# Shaping a nanobody against Roseibacillus acylphosphatase

The starting design is a 126-residue nanobody modelled against acylphosphatase from Roseibacillus. Its CDR1 and CDR2 sit around a short target loop and the flanking helical turns, while CDR3 runs alongside a target strand. Every structure and binding outcome here is computed, not measured.

Target sequence: MIARQTIFEGRVQGVGFRYSCKELAKGYDLTGSVENLPDGTVRLILQGEAHEIDEYLQDLSEESALAHHIKGSLTTPVEVDENRIGFLILK

Starting nanobody: QVQLQESGGGLVQAGGSLRLSCAASGNISSIRSTGWYRQAPGKERELVASIGRSGSTYYADSVKGRFTISRDNAKNTVYLQMNSLKPEDTAVYYCAAVVLTGSNPSTGLRRFTEYWGQGTQVTVSS

Predicted structure:
């Protein structure tokens, strides 16, 4: 079990991005969260097995509803939160 | 590194149909999603439909139920079937493809670029 943060850059706020992230997460054995940041980016936290996280991020970049909004992303490791339950949209 | 050529635009009466084609060449294996944008005079360019490598589709609310996007992988061509056309669908239609252009596994950075066709005019008369 690991945790990773991905910061998405582009026209990623106000386009249903966070909702699409949550819908996609239903197909994976992952916990995490997604939130809009004040700088216009989106923070995604995914926690679970490394191959599940990698597959999620590949599928997200190929989702037609989102792909045209993403100009870049940065994925970095973060600490596992053992108390994390489900996948949450944060504000 | 990716070239897109649109075709199929023209003049059509309201209620009519057109089929747009977007033929891709070059590094087509790198395309993540292909979409159709439109831009009417004095308006911002808007995404109307797209199809991802996974086969997922997106439609803007203004075109749902009337437009259908599809892909022919053998011809590297994406189609937009436009039915029940209205005068407000009048615009230049552009094909755009999203390509992963940079990836640095040691830093985790990924960059995406949209490549664009030259556009095709669609005019719907009343």
């Amino acid at each position: 079990m690991i945790a990773r943060q991905t910061i998405f850059e582009g026209r990623v706020q106000g386009v249903g991005f966070r909702y699409s992230c949550k819908e996609l997460a239903k197909g994976y054995d992952l916990t995490g969260s997604v939130e809009n940041l004040p700088d216009g980016t989106v923070r995604l936290i995914l926690q679970g097995e490394a191959h599940e996280i990698d597959e999620y991020l590949q599928d997200l970049s190929e989702e037609s509803a989102l792909a045209h909004h993403i100009k870049g992303s940065l994925t970095t490791p973060v600490e596992v939160d053992e108390n994390r339950i489900g996948f949450l949209i944060l504000k | 590194q990716v070239q897109l050529q649109e075709s199929g635009g023209g003049l059509v009466q309201a209620g009519g149909s057109l089929r747009l084609s977007c033929a891709a060449s070059g590094n087509i294996s790198s395309i993540r999603s292909t979409g159709w944008y439109r831009q009417a005079p004095g308006k911002e360019r808007e995404l109307v439909a797209s199809i991802g490598r996974s086969g997922s589709t997106y439609y803007a609310d203004s075109v749902k139920g009337r437009f259908t996007i599809s892909r022919d992988n053998a011809k590297n061509t994406v189609y937009l079937q436009m039915n029940s056309l209205k005068p407000e669908d009048t615009a230049v239609y552009y094909c755009a493809a999203v390509v992963l252009t940079g990836s640095n596994p040691s830093t985790g950075l990924r960059r995406f670029t949209e490549y664009w066709g030259q556009g095709t005019q669609v005019t719907v008369s009343s």

Numbering runs sequentially along each chain, not by an antibody scheme. Binder Arg32 and Arg53 meet target Glu62, and binder Ser50, Ser56, Thr57 and Tyr58 hydrogen-bond to target Ser64. Binder Ser33, Leu47, Val98 and Glu114 surround target His68. The CDR3 backbone pairs with target Lys71, Ser73 and Thr75.

Each candidate carries edits to the nanobody and is compared with the parent, the best design so far.

## CDR1 and CDR2 at the target's loop

What happens with S33D+S54G, in CDR1 and CDR2?

Prediction: The pair strongly destabilizes the complex. In the parent, Ser33 hydrogen-bonds to and rests against target His68, while Ser54 only grazes target Glu62 and Glu63. The candidate has no reliable pose. A new carboxylate near this acidic stretch may be unwelcome, but the edits are not separated, and neither is kept.

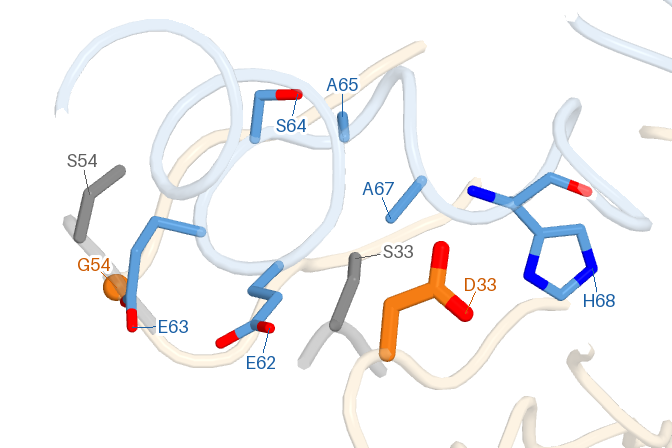
S33D+S54G near target Glu62, Glu63 and His68, with old side chains in gray, new ones in orange and target residues in blue. Dashes in these pictures mark polar contacts in a single prediction; the discussion ignores those that don't recur across predictions.

How does T57D+Y58T, at neighboring CDR2 positions, fare?

Prediction: The complex is much less stable. Both original residues bond to target Ser64 through their backbones, and the Tyr58 ring lies against target Ser64 and Ala65. No trustworthy placement emerges for the candidate. Losing that ring and adding negative charge could both contribute.

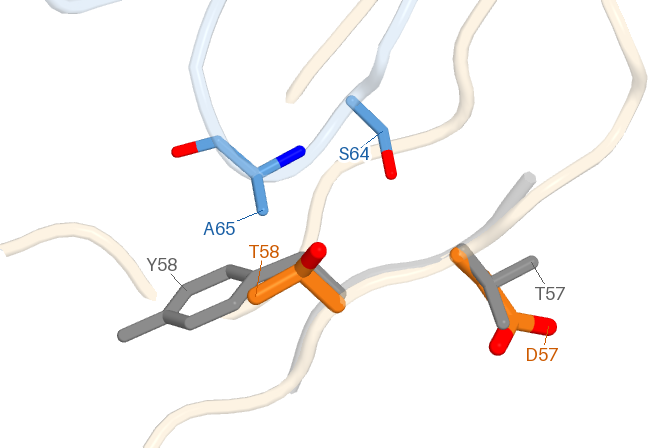
T57D+Y58T laid onto the parent's pose, beside target Ser64 and Ala65.

What if S56I puts a branched hydrocarbon into CDR2?

Prediction: A large destabilization follows. Ser56 forms a network of hydrogen bonds with target Ser64, using both its backbone and its hydroxyl. Isoleucine cannot supply the hydroxyl bonds and needs more room, which may explain why the candidate finds no dependable pose.

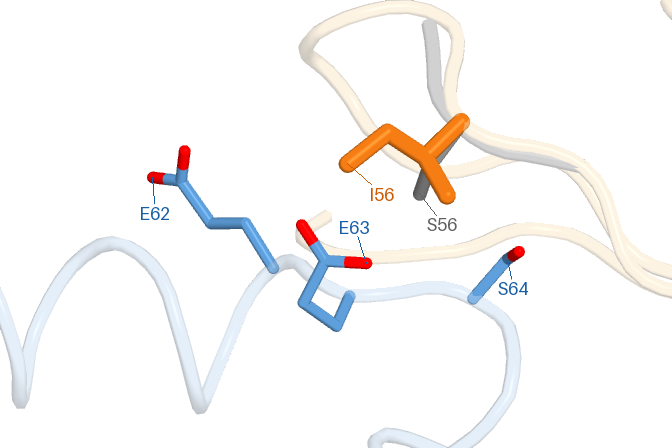
S56I laid onto the parent's pose, near target Glu62, Glu63 and Ser64.

What about S56G, which removes that side chain?

Prediction: This too destabilizes the complex severely. Again the pose is uncertain, although glycine cannot be too bulky. The simplest inference from both candidates is that the Ser56 hydroxyl matters for holding target Ser64, though glycine may also loosen the loop.

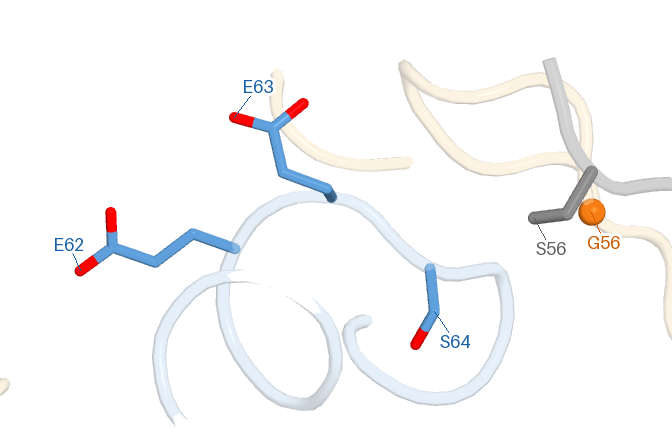
S56G near target Glu62, Glu63 and Ser64.

What comes of R32W+S50I, with hydrophobic residues in CDR1 and CDR2?

Prediction: Stability falls sharply. Arg32 lies against target Glu62, and Ser50 bonds to the backbone of target Ser64. The candidate cannot be placed with confidence. Tryptophan removes a positive charge beside an acid and isoleucine removes a hydroxyl, so either could be responsible.

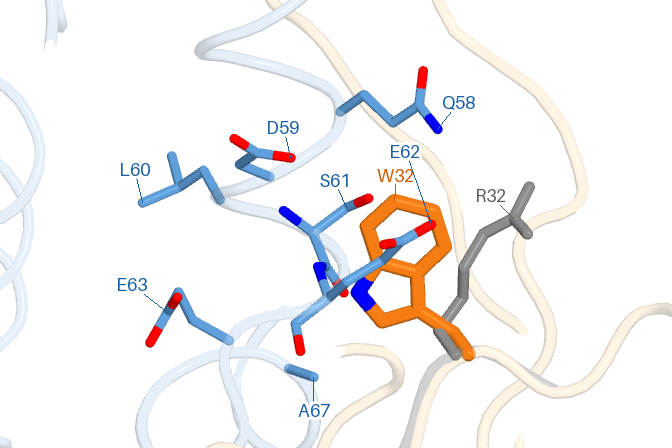
R32W laid onto the parent's pose, near target Asp59, Ser61, Glu62 and Glu63.

What does reversing a CDR2 charge with R53E do?

Prediction: It destabilizes the complex. Arg53 leans on target Glu62 and forms a salt bridge with it, whereas the glutamate version has no reliable pose. Repulsion from target Glu62 and Glu63 is a reasonable explanation. The starting design remains the parent.

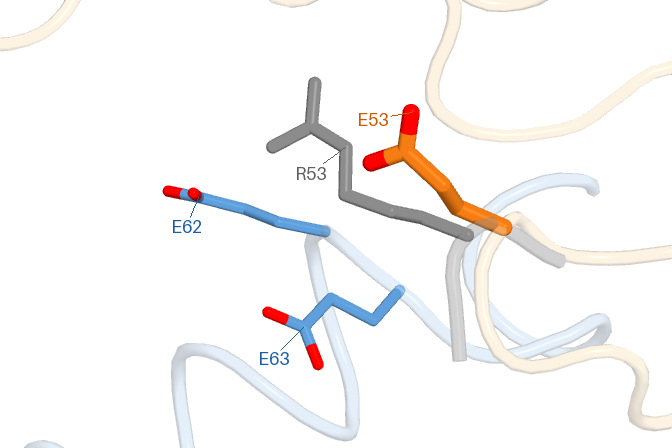
R53E beside target Glu62 and Glu63.

## The strand edge and the acidic patch

How does the complex respond to R110Q in CDR3?

Prediction: The edit stabilizes the complex, and this candidate becomes the parent. Arginine and glutamine make the same backbone-to-backbone hydrogen bond with target Ser73, so the contacts do not explain the gain. A shorter, neutral, polar side chain may simply sit more comfortably along this strand.

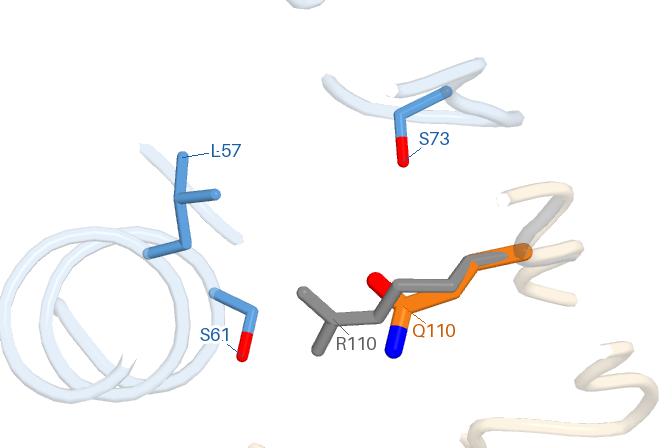
R110Q near target Leu57, Ser61 and Ser73.

What should we expect from R32K+T57Q, in CDR1 and CDR2?

Prediction: Together they stabilize the complex, and both are carried forward. Lys32 still lies against target Glu62 and adds a salt bridge that Arg32 lacked. Thr57 hardly reaches target Ser64 in this parent's model, while Gln57 bonds to it through its backbone. Binder Ser50 also settles against target His68. These changes all look helpful, but the credit belongs to the pair.

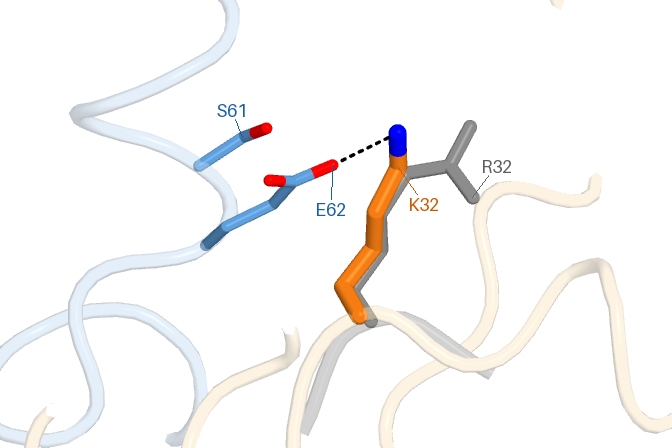
R32K beside target Ser61 and Glu62.

Where does S50F+L109V, in CDR2 and CDR3, lead?

Prediction: The result is a far less stable complex. In the parent, Ser50 bonds to the target's Ser64 backbone and touches its His68, while Leu109 rests on target Leu74. No convincing pose remains. Phenylalanine may crowd a small polar site, and valine may shorten a hydrophobic contact.

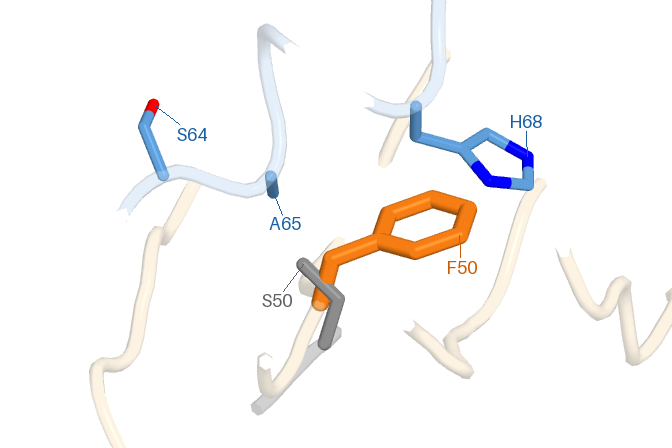
S50F near target Ser64, Ala65 and His68.

What is the effect of R53G+T107H, again in CDR2 and CDR3?

Prediction: The complex is greatly destabilized. Gly53 only brushes target Glu62, giving up arginine's packing and salt bridge. Thr107 skims target Leu74 to Thr76, and His107 is similarly marginal at target Arg4 and Thr75. Binder Ser54 and Pro105 gain backbone bonds to target Glu62 and Thr75, respectively, but binder Leu109 leaves target Leu74. The new contacts apparently cannot make up for the lost ones.

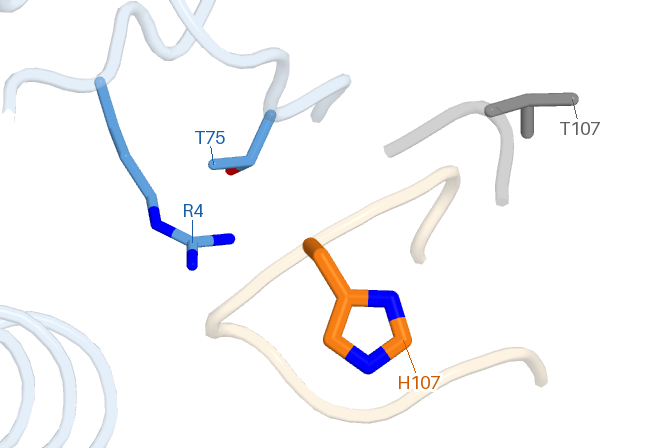
T107H near target Arg4 and Thr75, with the old binder laid onto the new pose.

## The CDR2 turn and the CDR3 loop

What happens when S54R+S56L puts longer side chains into CDR2?

Prediction: This combination is heavily destabilizing. Ser54 scarcely meets target Glu62, whereas Arg54 makes salt bridges with target Asp59 and Glu63. Leu56, however, trades serine's network at target Ser64 for packing and a backbone bond at Glu63. Binder Ser50 loses target Ser64 and His68, and binder Arg53 stops packing on target Glu62. The loop seems to shift, and even new salt bridges do not compensate.

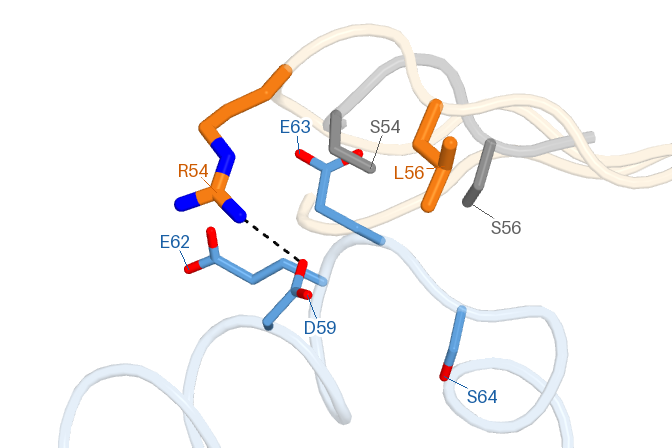
S54R+S56L among target Asp59, Glu62, Glu63 and Ser64.

How does Q110M, a CDR3 swap of similar size, compare?

Prediction: Methionine destabilizes the complex. In the current parent, Gln110 bonds to target Ser73 through its side chain as well as its backbone. Met110 keeps only the backbone bond, suggesting that a polar tip is useful here.

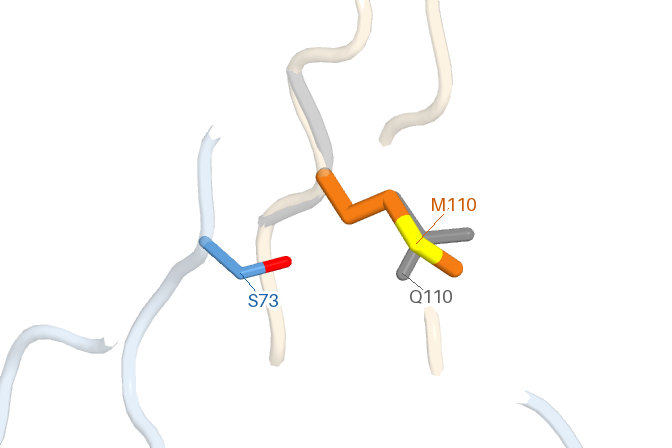
Q110M beside target Ser73.

What does an aromatic ring in CDR2, from S54Y, bring?

Prediction: It brings a large loss of stability. Tyr54 hydrogen-bonds to target Gln58 and lies against target Glu62, which serine hardly touched. Meanwhile, binder Ser50 loses its packing on target His68. Accommodating the ring may pull CDR2 out of position, though the contacts only partly explain so large a drop.

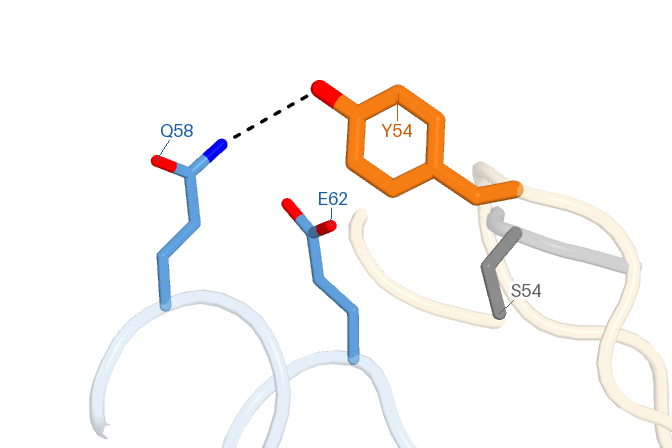
S54Y near target Gln58 and Glu62.

What if Q57T+Q110T replaces glutamines in CDR2 and CDR3?

Prediction: The complex loses much of its stability. Thr57 keeps the backbone bond to target Ser64, and Thr110 keeps the one to target Ser73. Only the side-chain bond from binder position 110 to Ser73 disappears, perhaps because threonine is too short. That modest change does not clearly account for the outcome, and either edit may contribute.

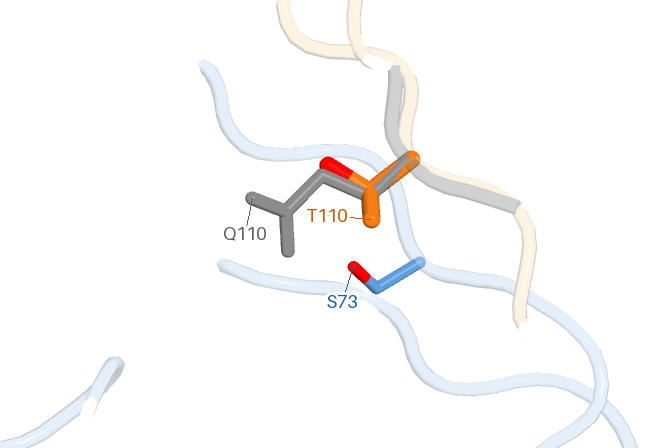
Q110T beside target Ser73.

How does S54G+G102F, in CDR2 and CDR3, turn out?

Prediction: The pair stabilizes the complex and gives the new parent. Gly54 grazes target Glu62 just as serine did, and neither Gly102 nor Phe102 touches the target steadily. Binder Arg53 even loses its salt bridge to target Glu62. The contacts offer no explanation, although altered loop shape might. Since S54G is tolerated here, S33D becomes the likelier cause of the first candidate's decline.

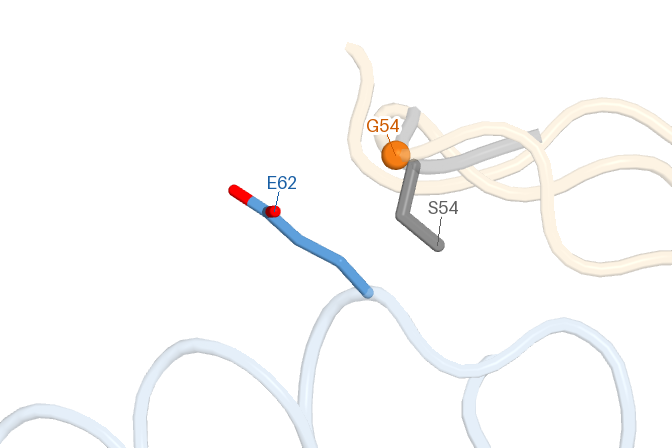
S54G beside target Glu62.

What follows from S56W+L109V, in CDR2 and CDR3?

Prediction: The edits destabilize the complex substantially, so the parent stays. Trp56 lies against target Glu63 and Ser64 and makes a backbone bond to Glu63, but serine's hydrogen bonds to Ser64 vanish, as does the one from binder Gln57. Val109 only skims target Ser73 and Leu74, whereas leucine rested on Leu74. Binder Gln110 regains a side-chain bond to target Ser73 that this parent lacks, which evidently is not enough.

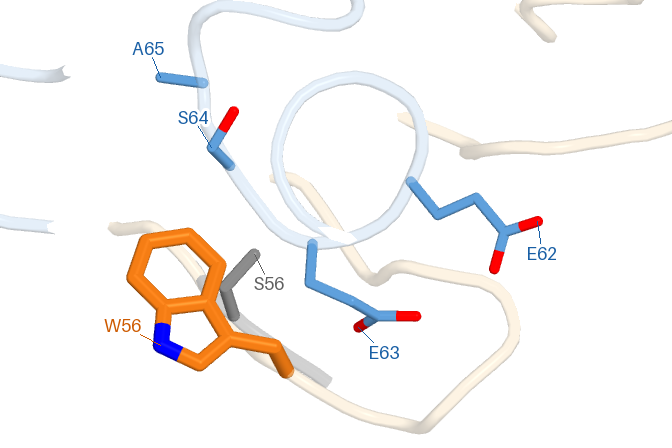
S56W near target Glu62, Glu63, Ser64 and Ala65.

## The whole interface

The best design carries R32K+S54G+T57Q+G102F+R110Q. It is predicted to form a far more stable complex than the starting nanobody, and its interface is modelled with confidence.

Final nanobody: QVQLQESGGGLVQAGGSLRLSCAASGNISSIKSTGWYRQAPGKERELVASIGRGGSQYYADSVKGRFTISRDNAKNTVYLQMNSLKPEDTAVYYCAAVVLTFSNPSTGLQRFTEYWGQGTQVTVSS

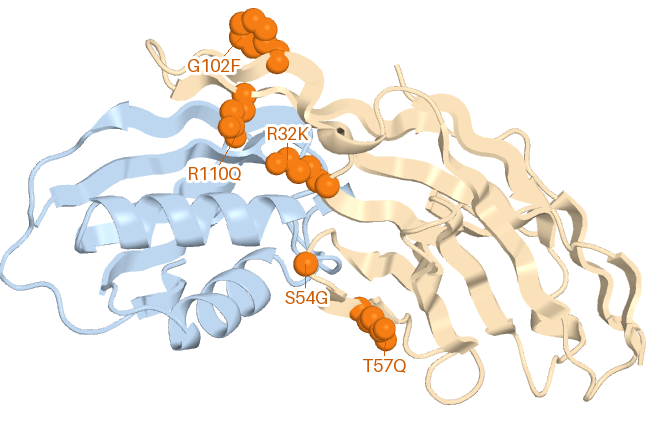
The final complex, with the target in pale blue, the binder in pale orange and side chains that differ from the start as orange spheres.

At target Ser64, the predictions favor small hydroxyl side chains. Binder Ser56 has the strongest support, since every candidate replacing it is much less stable in the models. Ser50, the Gln57 backbone and the Tyr58 ring complete that site. At target Glu62, they favor long, positive side chains, as in binder Lys32 and Arg53, although the Arg53 salt bridge itself appears dispensable.

Around target His68, the best model retains polar Ser33 and Glu114 alongside hydrophobic Leu47 and Val98 from the binder. Along the target strand, it keeps backbone pairing from binder Gly108, Gln110 and Phe112, with Leu109 on target Leu74 and Phe112 against target Ser61, Ile70 and Lys71. Several of these positions were never varied alone, or at all. At binder position 110, neutral, polar glutamine is preferred to arginine or methionine.

The predictions argue against negative charge facing the target's acidic patch, bulky residues at binder positions 50, 54 and 56, and new contacts gained at the expense of the hydrogen bonds around target Ser64.